Target, a Mor transcription activator domain-containing protein from Brachyspira: MNNDFINSIKDSLLEAGISEELMIKTLRCFCRKYGGQKVYFSSSAESKRSNEIFNLIYDELDEENGKVEYGTSEKITRIFLENFYNISEYVPLEIKYFRKEIAAEILDEYNKSKDKNKTQFEICSKYNITFATFIKLKNQALKNIKIKSKPSKNLF

Starting design, a minibinder of 71 residues: NIKNMTKEEIKKEIEKLKKVEEILKKELKETEEEAKKKGHTKELRKKIKILEDIKFAVENRIGRLEEKLKQ

Folding the sequences together gives this model.
């Protein structure tokens, strides 16, 4: 199953002590880069792919500005390579695998904006989505907030 | 991002990456020694290859930073 590969990397990252926040950040950038396609990890192309993955993660984590512990990018890259050495796997689209996270971001950006119409168009461009999809994601995020804000079940 | 780094930031980053490279070299040597003792199992061969690939990636980034420093 396509999501099994991402779930395997997620579990490996958490088992290695990578925070949930950092695991999500790392997997999102990976899906953003490679999503919607089958990625092949061959022996000869693997060295080029390994270099691409390292640089992708290193840049995303902003390690040169001290945002994460020294060596974290190497550790995460190793985990990626260990899971998919010399195989092909389908990488899911970021917006499909991380739909709840993206919906929450979209709602937050919309609510903070002073110009709602301009921000709607900017969001659609940023996430490469249609206006119809933007509305669906915003409404999904609104429903999630309303569910969380309901009174305690201790009422009865 | 390499594009927006000052020369001082580049030098500091190279120093950090060289420390990562030394750790990788040590682990690779230890893994190769384990393979001599236990035999070159499939698991040990895979680990060695992955360590070599990551070391190559780190070395490549160091090289790019060193080239940028010359500009």
């Amino acid at each position: 199953m396509n999501n099994d590969f991402i779930n395997s990397i997620k579990d490996s990252l958490l088992e290695a002590g990578i925070s949930e926040e950092l695991m999500i950040k790392t997997l999102r950038c990976f899906c953003r880069k490679y999503g919607g396609q089958k990625v092949y990890f061959s022996s000869s192309a693997e060295s080029k792919r390994s270099n691409e993955i390292f640089n992708l993660i290193y840049d995303e984590l902003d390690e040169e500005n001290g945002k994460v512990e020294y060596g974290t990018s190497e550790k995460i890259t190793r985990i990626f390579l260990e899971n998919f050495y010399n195989i092909s796997e389908y990488v899911p689209l970021e917006i499909k695998y991380f739909r709840k996270e993206i919906a929450a971001e979209i709602l937050d950006e919309y609510n903070k904006s002073k110009d709602k119409n301009k921000t709607q168009f900017e969001i659609c461009s940023k996430y490469n989505i249609t206006f119809a999809t933007f509305i669906k994601l915003k409404n999904q995020a609104l429903k999630n907030i309303k569910i969380k804000s309901k009174p305690s079940k201790n009422l009865f | 991002n390499i594009k927006n780094m000052t020369k001082e930031e580049i030098k500091k980053e190279i120093e950090k990456l060289k420390k990562v490279e030394e750790i990788l070299k040590k682990e690779l040597k230890e893994t190769e020694e384990e393979a001599k003792k236990k035999g070159h199992t499939k698991e040990l061969r895979k680990k060695i290859k992955i360590l070599e690939d990551i070391k190559f990636a780190v070395e490549n980034r160091i090289g790019r930073l060193e080239e940028k420093l010359k500009q």

The site is a mostly helical surface where the target's F54, Y58, L81 and Y85 lie among charged residues such as D59, E74, R78 and E82. Binder helix 1 runs past the target's Y58, E64, Y70, E74 and R78. Helix 2 sets I50, I54, A57 and V58 against the surface around the target's L81 and F54, with lysines at one end of this stretch and arginines at the other.

All structures here are computed, and every effect on binding is a judgment drawn from the predicted interface, with nothing measured. Each round changes binder residues in the parent sequence, the best design up to that point.

Round 1 makes L24N and R61S, and predicted affinity decreases sharply. In the parent, L24 on helix 1 rests against the target's E74. R61 on helix 2 lies along the target's F54 and Y58, hydrogen bonds to N55 and forms a salt bridge with D59. Serine has neither the reach nor the charge to do this, but the variant cannot be placed reliably, and this round does not separate the two changes. Both are dropped.

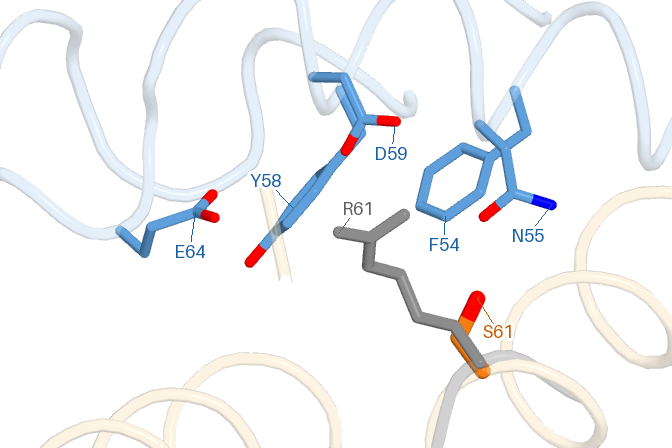
R61S overlaid on the parent's pose near target F54, N55, Y58 and D59, with the old side chain gray, the new one orange and target residues blue. These views use one predicted model apiece and draw its polar contacts as dashes; the discussion ignores those that don't recur across predictions.

Round 2 tries K19E, which is predicted to weaken binding greatly. K19 on helix 1 leans on Y70 in a target loop, while the variant has no dependable bound arrangement. Reversing a charge next to an acidic surface may introduce repulsion, although no modelled contact confirms this. K19 stays.

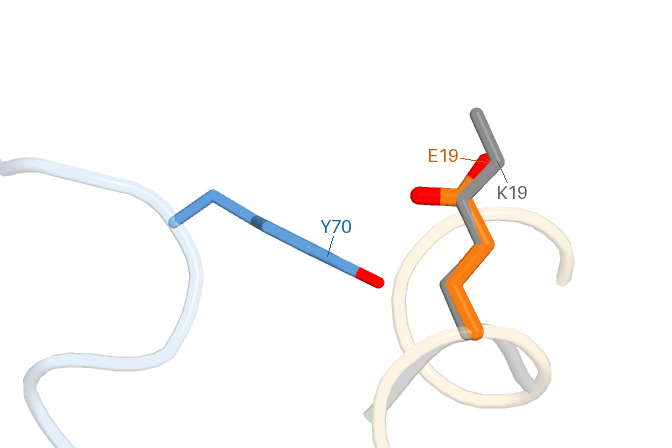
K19E beside target Y70, superimposed on the parent's pose.

In round 3, K16L is predicted to destabilize the complex severely. K16 on helix 1 only grazes the target's E63, E64 and Y70, yet with leucine the binder's position becomes uncertain. Such light contacts do not explain so large an effect, though lost attraction to the glutamates could contribute. The parent sequence is retained.

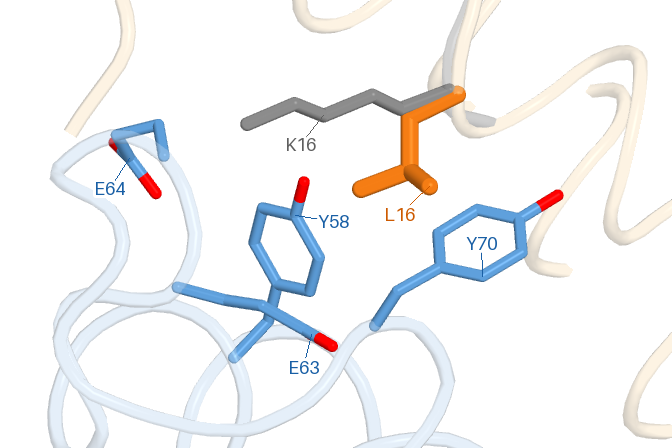
K16L laid onto the parent's pose, with target Y58, E63, E64 and Y70.

Round 4 combines E27V with K46R, and the modelled interface deteriorates badly. E27 on helix 1 forms a salt bridge with the target's R78. K46 on helix 2 hydrogen bonds to the backbone of target E82 and lies against E82 and Y85. Valine cannot make a salt bridge, whereas arginine keeps lysine's charge in a bulkier form. With no trustworthy model of the variant complex, either change could be responsible, and neither is kept.

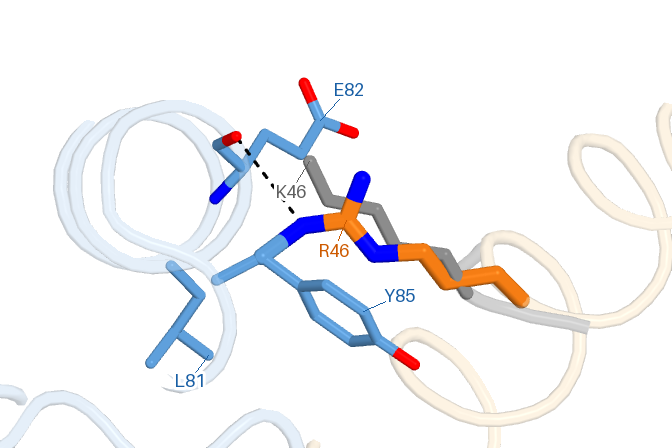
K46R with target L81, E82 and Y85.

Round 5 introduces E13H and E52Q, and predicted affinity increases. On helix 1, E13 hydrogen bonds to the target's Y58 but sits near the like charge of its E64. H13 removes that pairing and hydrogen bonds to the E64 backbone instead. Position 52 on helix 2 has no consistent target contact in either form, though neighbouring D53 is no longer close to the target's E46. Reduced repulsion is a plausible reason for the gain, which belongs to the pair. Both changes enter the parent sequence.

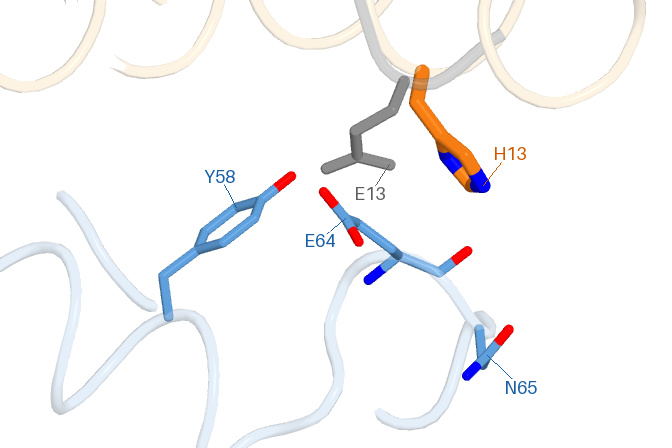
E13H with target Y58, E64 and N65.

Round 6 pairs I54L with A57G, and together they are predicted to weaken binding by a wide margin. On helix 2, I54 touches the target's E74, R78 and L81, and L54 also reaches T77. A57 fits against the target's N51 and F54, which glycine hardly meets. Glycine removes a methyl group and tends to loosen helices, so it is the likelier liability. Binder H13 picks up a contact with target Y70, but the pair is discarded.

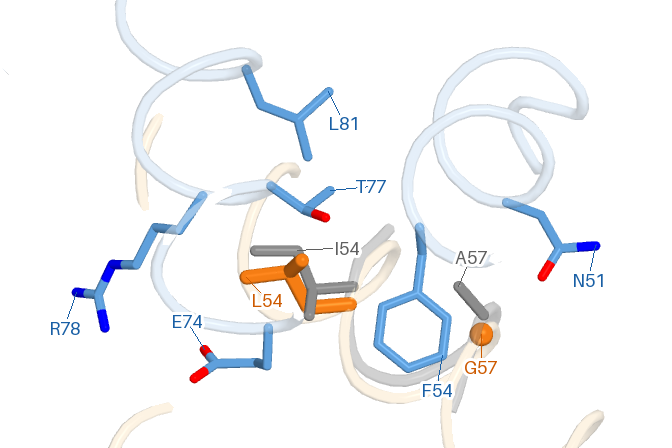
I54L and A57G among target N51, F54, E74, T77, R78 and L81.

Round 7 takes I54L alone, and the modelled interface improves. Leucine again keeps the target's E74, R78 and L81 and adds T77, while binder I50 loses touch with target Y85. Branching farther from the backbone may suit both this surface and the helix. The comparison also points to A57G as the cause of the previous loss. I54L is carried forward.

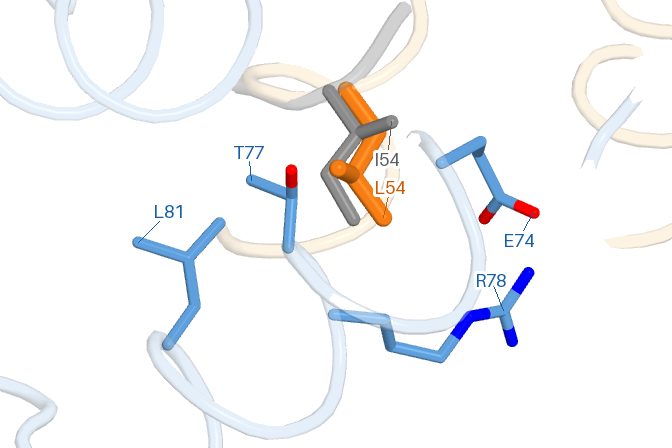
I54L against target E74, T77, R78 and L81.

With K46A in round 8, predicted affinity is essentially unchanged. Alanine still touches the target's Y85 but gives up both packing and hydrogen bonding with E82, and binder K49 loses a hydrogen bond to the backbone of target S43. New contacts, from binder I50 to target Y85 and from binder F56 to target S47, may compensate. The parent keeps K46.

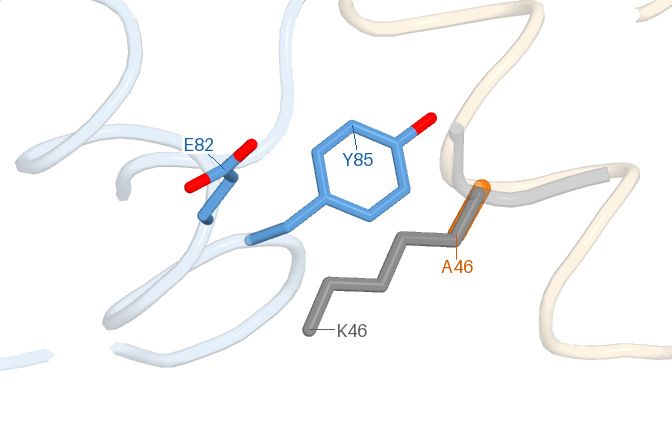
K46A next to target E82 and Y85.

Round 9 makes K12Q and D53Q, which are predicted to strengthen binding. Position 12 on helix 1 has no lasting target contact before or after. On helix 2, D53 hydrogen bonds to the target's S47 and S50. Q53 keeps the bond to S50, reaches the backbone of loop residues S42 and S44, and nestles against A45, S47 and S50.

Nearby, binder Q52 meets target A45 and binder I50 regains target Y85, while binder K49 lets go of target S43 and S44. A longer, neutral amide that both donates and accepts hydrogen bonds seems well suited to this loop, although D53Q is not tested alone. Both changes join the parent sequence.

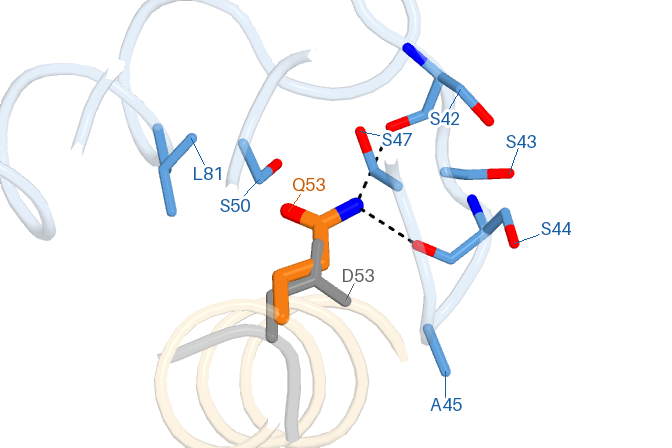
D53Q with target S42, S43, S44, A45, S47 and S50.

Round 10, Q71E, leaves the modelled interface about as it was. This is the binder's last residue, and neither side chain engages the target consistently, so the added charge probably has little to act on. The change is not adopted.

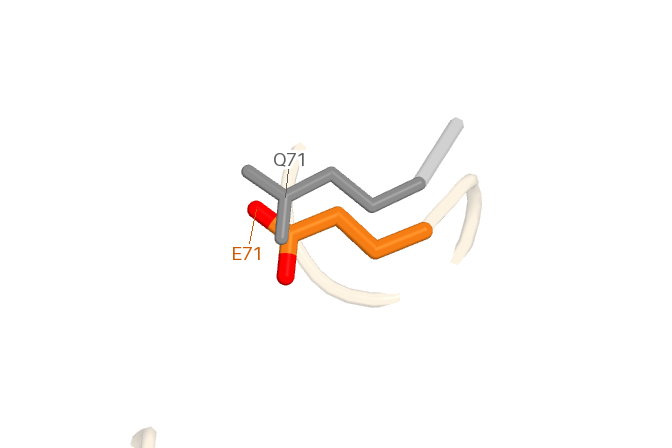
Q71E, with no target residue near enough to draw.

In round 11, K16N and K19I are predicted to destabilize the complex. Both helix 1 positions touch the target's Y70 before and after, but the hydrogen bond from the backbone of binder residue 19 to Y70 disappears. Since isoleucine has the same backbone groups, this suggests a local shift in geometry. The loss of positive charge may also matter, and the lysines stay.

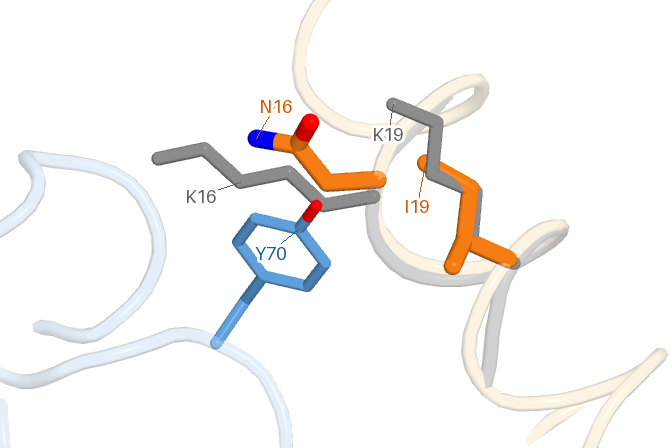
K16N and K19I around target Y70.

Round 12 brings R64M and L65F, with no appreciable shift in predicted affinity. Late in helix 2, R64 hydrogen bonds to the target's N55, which methionine merely brushes. L65 has no regular partner on the target, whereas F65 meets Y58. Binder H13 also settles against Y58, and binder A57 loses target N51. These gains and losses may cancel, and the parent sequence stands.

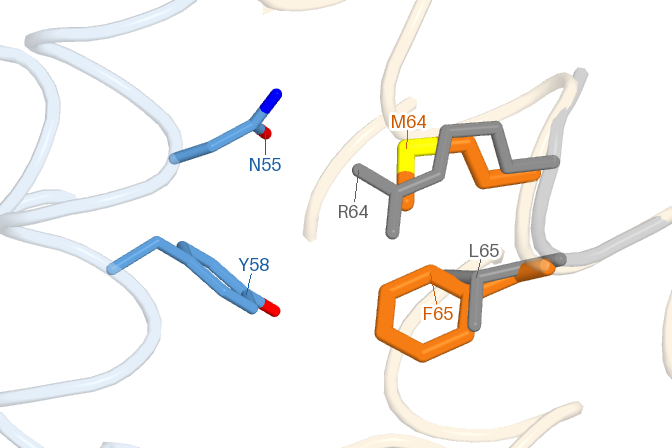
R64M and L65F with target N55 and Y58.

Round 13 tests K16N with E43A, and predicted binding holds about level. N16 rests on the target's Y70 as lysine does, and position 43 on helix 2 makes no persistent target contact either way. Asparagine thus appears tolerable at 16, which casts suspicion on K19I, or on the combination, in round 11. Neither change is taken up.

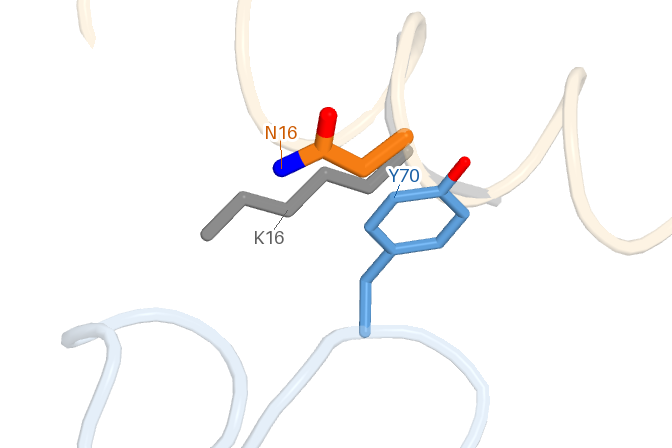
K16N beside target Y70.

Round 14 applies L24N alone, and the modelled interface neither improves nor deteriorates. Asparagine largely gives up leucine's contact with the target's E74, and binder K47 comes near the like charge of target R78, at no evident cost. This makes R61S the more probable source of the loss in round 1, although the parent has changed since then. L24 remains.

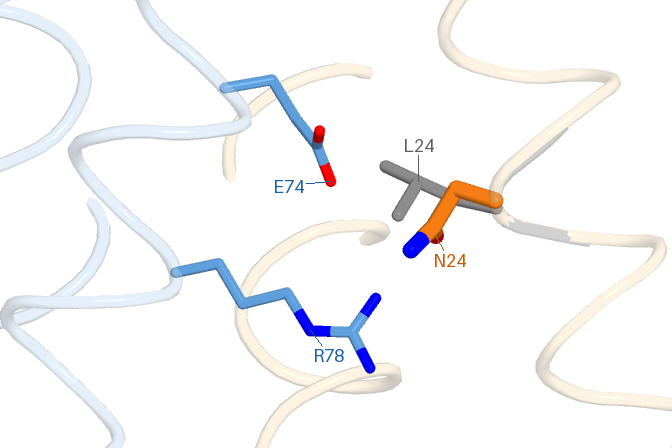
L24N near target E74 and R78.

For Q53Y in round 15, predicted affinity decreases. Tyrosine hydrogen bonds to the backbone of target S43 and lies against E46, S47 and S50, but it loses glutamine's hydrogen bonds to S42, S44 and S50. Binder K47 again approaches target R78. The rigid ring apparently cannot reproduce the amide's fit to the loop, and Q53 is kept.

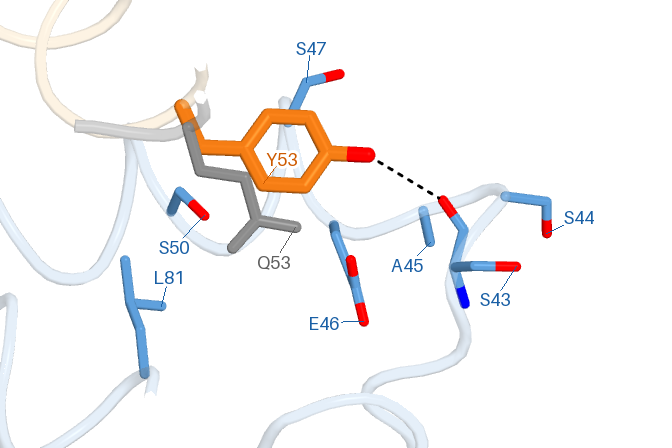
Q53Y with target S43, S44, A45, E46, S47 and S50.

Round 16 makes H13R and Q53T, which are predicted to weaken binding substantially. In the current parent, H13 hydrogen bonds to the target's Y58 and D62. Arginine forms a salt bridge with D62 and touches target E64, but lacks the bond to Y58. T53 contacts the target's A45 and L81 without any of glutamine's hydrogen bonds, and binder Q52 slips off A45. Threonine is probably too short to bridge to the loop backbone, though H13R may share the blame. Both are rejected.

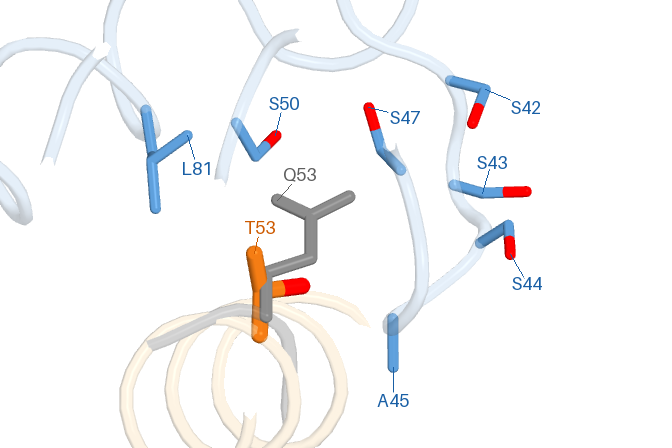
Q53T with target S42, S44, A45, S47, S50 and L81.

With E27Q and N60T in round 17, the modelled interface deteriorates. The salt bridge from E27 to the target's R78 becomes a hydrogen bond from neutral glutamine. On helix 2, T60 sits more fully against target N51 than N60 does. Loss of the charge pair is the more obvious explanation and would agree with round 4, but neither round isolates position 27. The parent sequence is unchanged.

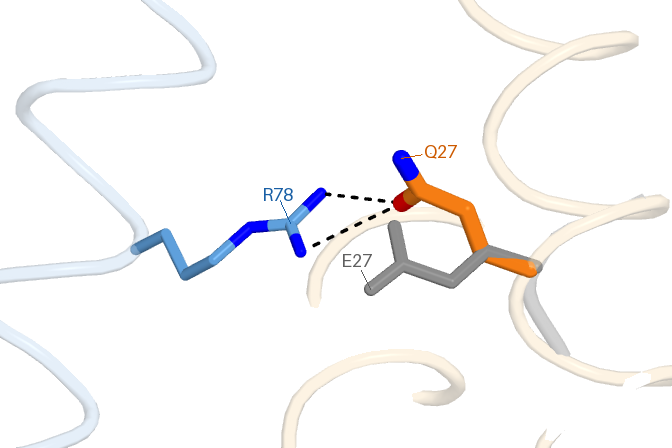
E27Q facing target R78.

Round 18 tries I10A, and predicted affinity stays much the same. Neither residue at this helix 1 position keeps contact with the target, which is consistent with the lack of effect. I10 is retained.

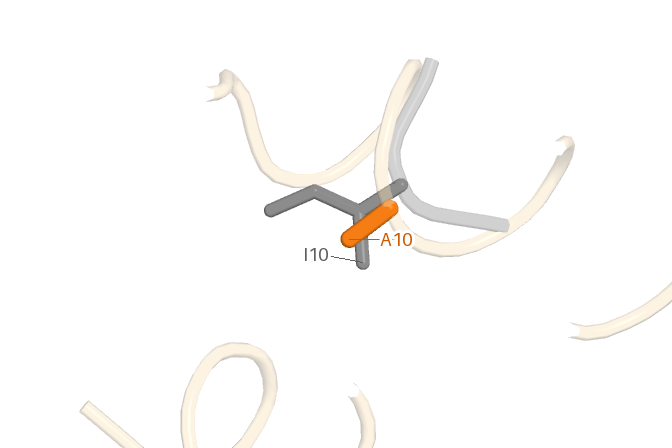
I10A, with no target residue within drawing distance.

Round 19 combines K16L and A57L, and the pair is predicted to destabilize the complex markedly. In the parent, K16 lies on the target's Y70 and A57 on its N51 and F54, while the variant finds no convincing placement. Leucine may overfill the space that alanine occupies, but K16L was already very damaging alone in round 3, so the cost of A57L is unresolved. Neither is carried forward.

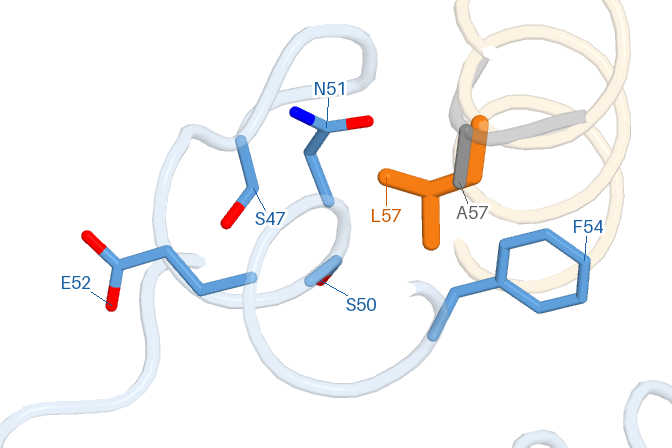
A57L overlaid on the parent's pose, with target S47, S50, N51, E52 and F54.

The best design overall is the one from round 9, carrying K12Q, E13H, E52Q, D53Q and I54L. Its interface is modelled with confidence, and it is predicted to bind far more strongly than the starting design.

Final sequence: NIKNMTKEEIKQHIEKLKKVEEILKKELKETEEEAKKKGHTKELRKKIKILQQLKFAVENRIGRLEEKLKQ

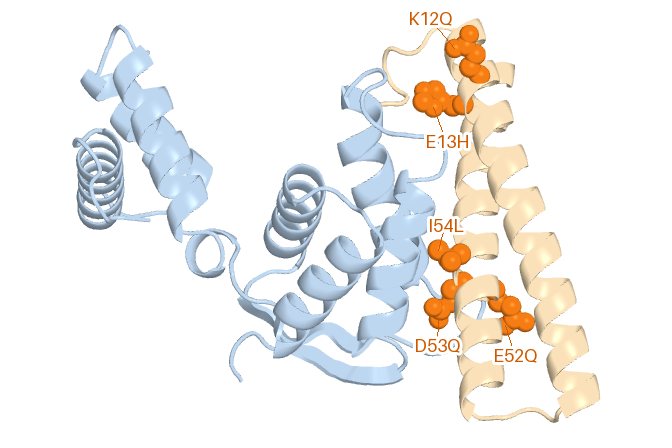
The final complex, with the target pale blue, the binder pale orange and side chains that differ from the start shown as orange spheres.

Against this target, the predictions favor a nonpolar strip on binder helix 2, formed by I50, L54, A57 and V58, covering the surface around the target's F54 and L81. Leucine is preferred to isoleucine at binder position 54, and alanine to glycine at 57. Beside the strip, the best models use glutamine at 53 to hydrogen bond to the target's serine-rich loop, and arginine at 61 to lie across the target's F54 and Y58 while reaching N55 and D59.

On helix 1, they favor lysines at 16 and 19 near target Y70, with asparagine apparently acceptable at 16, and glutamate at 27 opposite target R78. Histidine at 13, near the target's Y58 and D62, is favored together with a neutral residue at 52. The preferences at 13, 27 and 61 rest on paired changes and are less certain. Binder positions 10, 24, 43, 46, 64, 65 and 71 tolerate the replacements tried.

The predictions argue against leucine at binder position 16, glutamate at 19, glycine at 57, and tyrosine or probably threonine at 53. More broadly, they suggest keeping acidic side chains away from the target's acidic loops.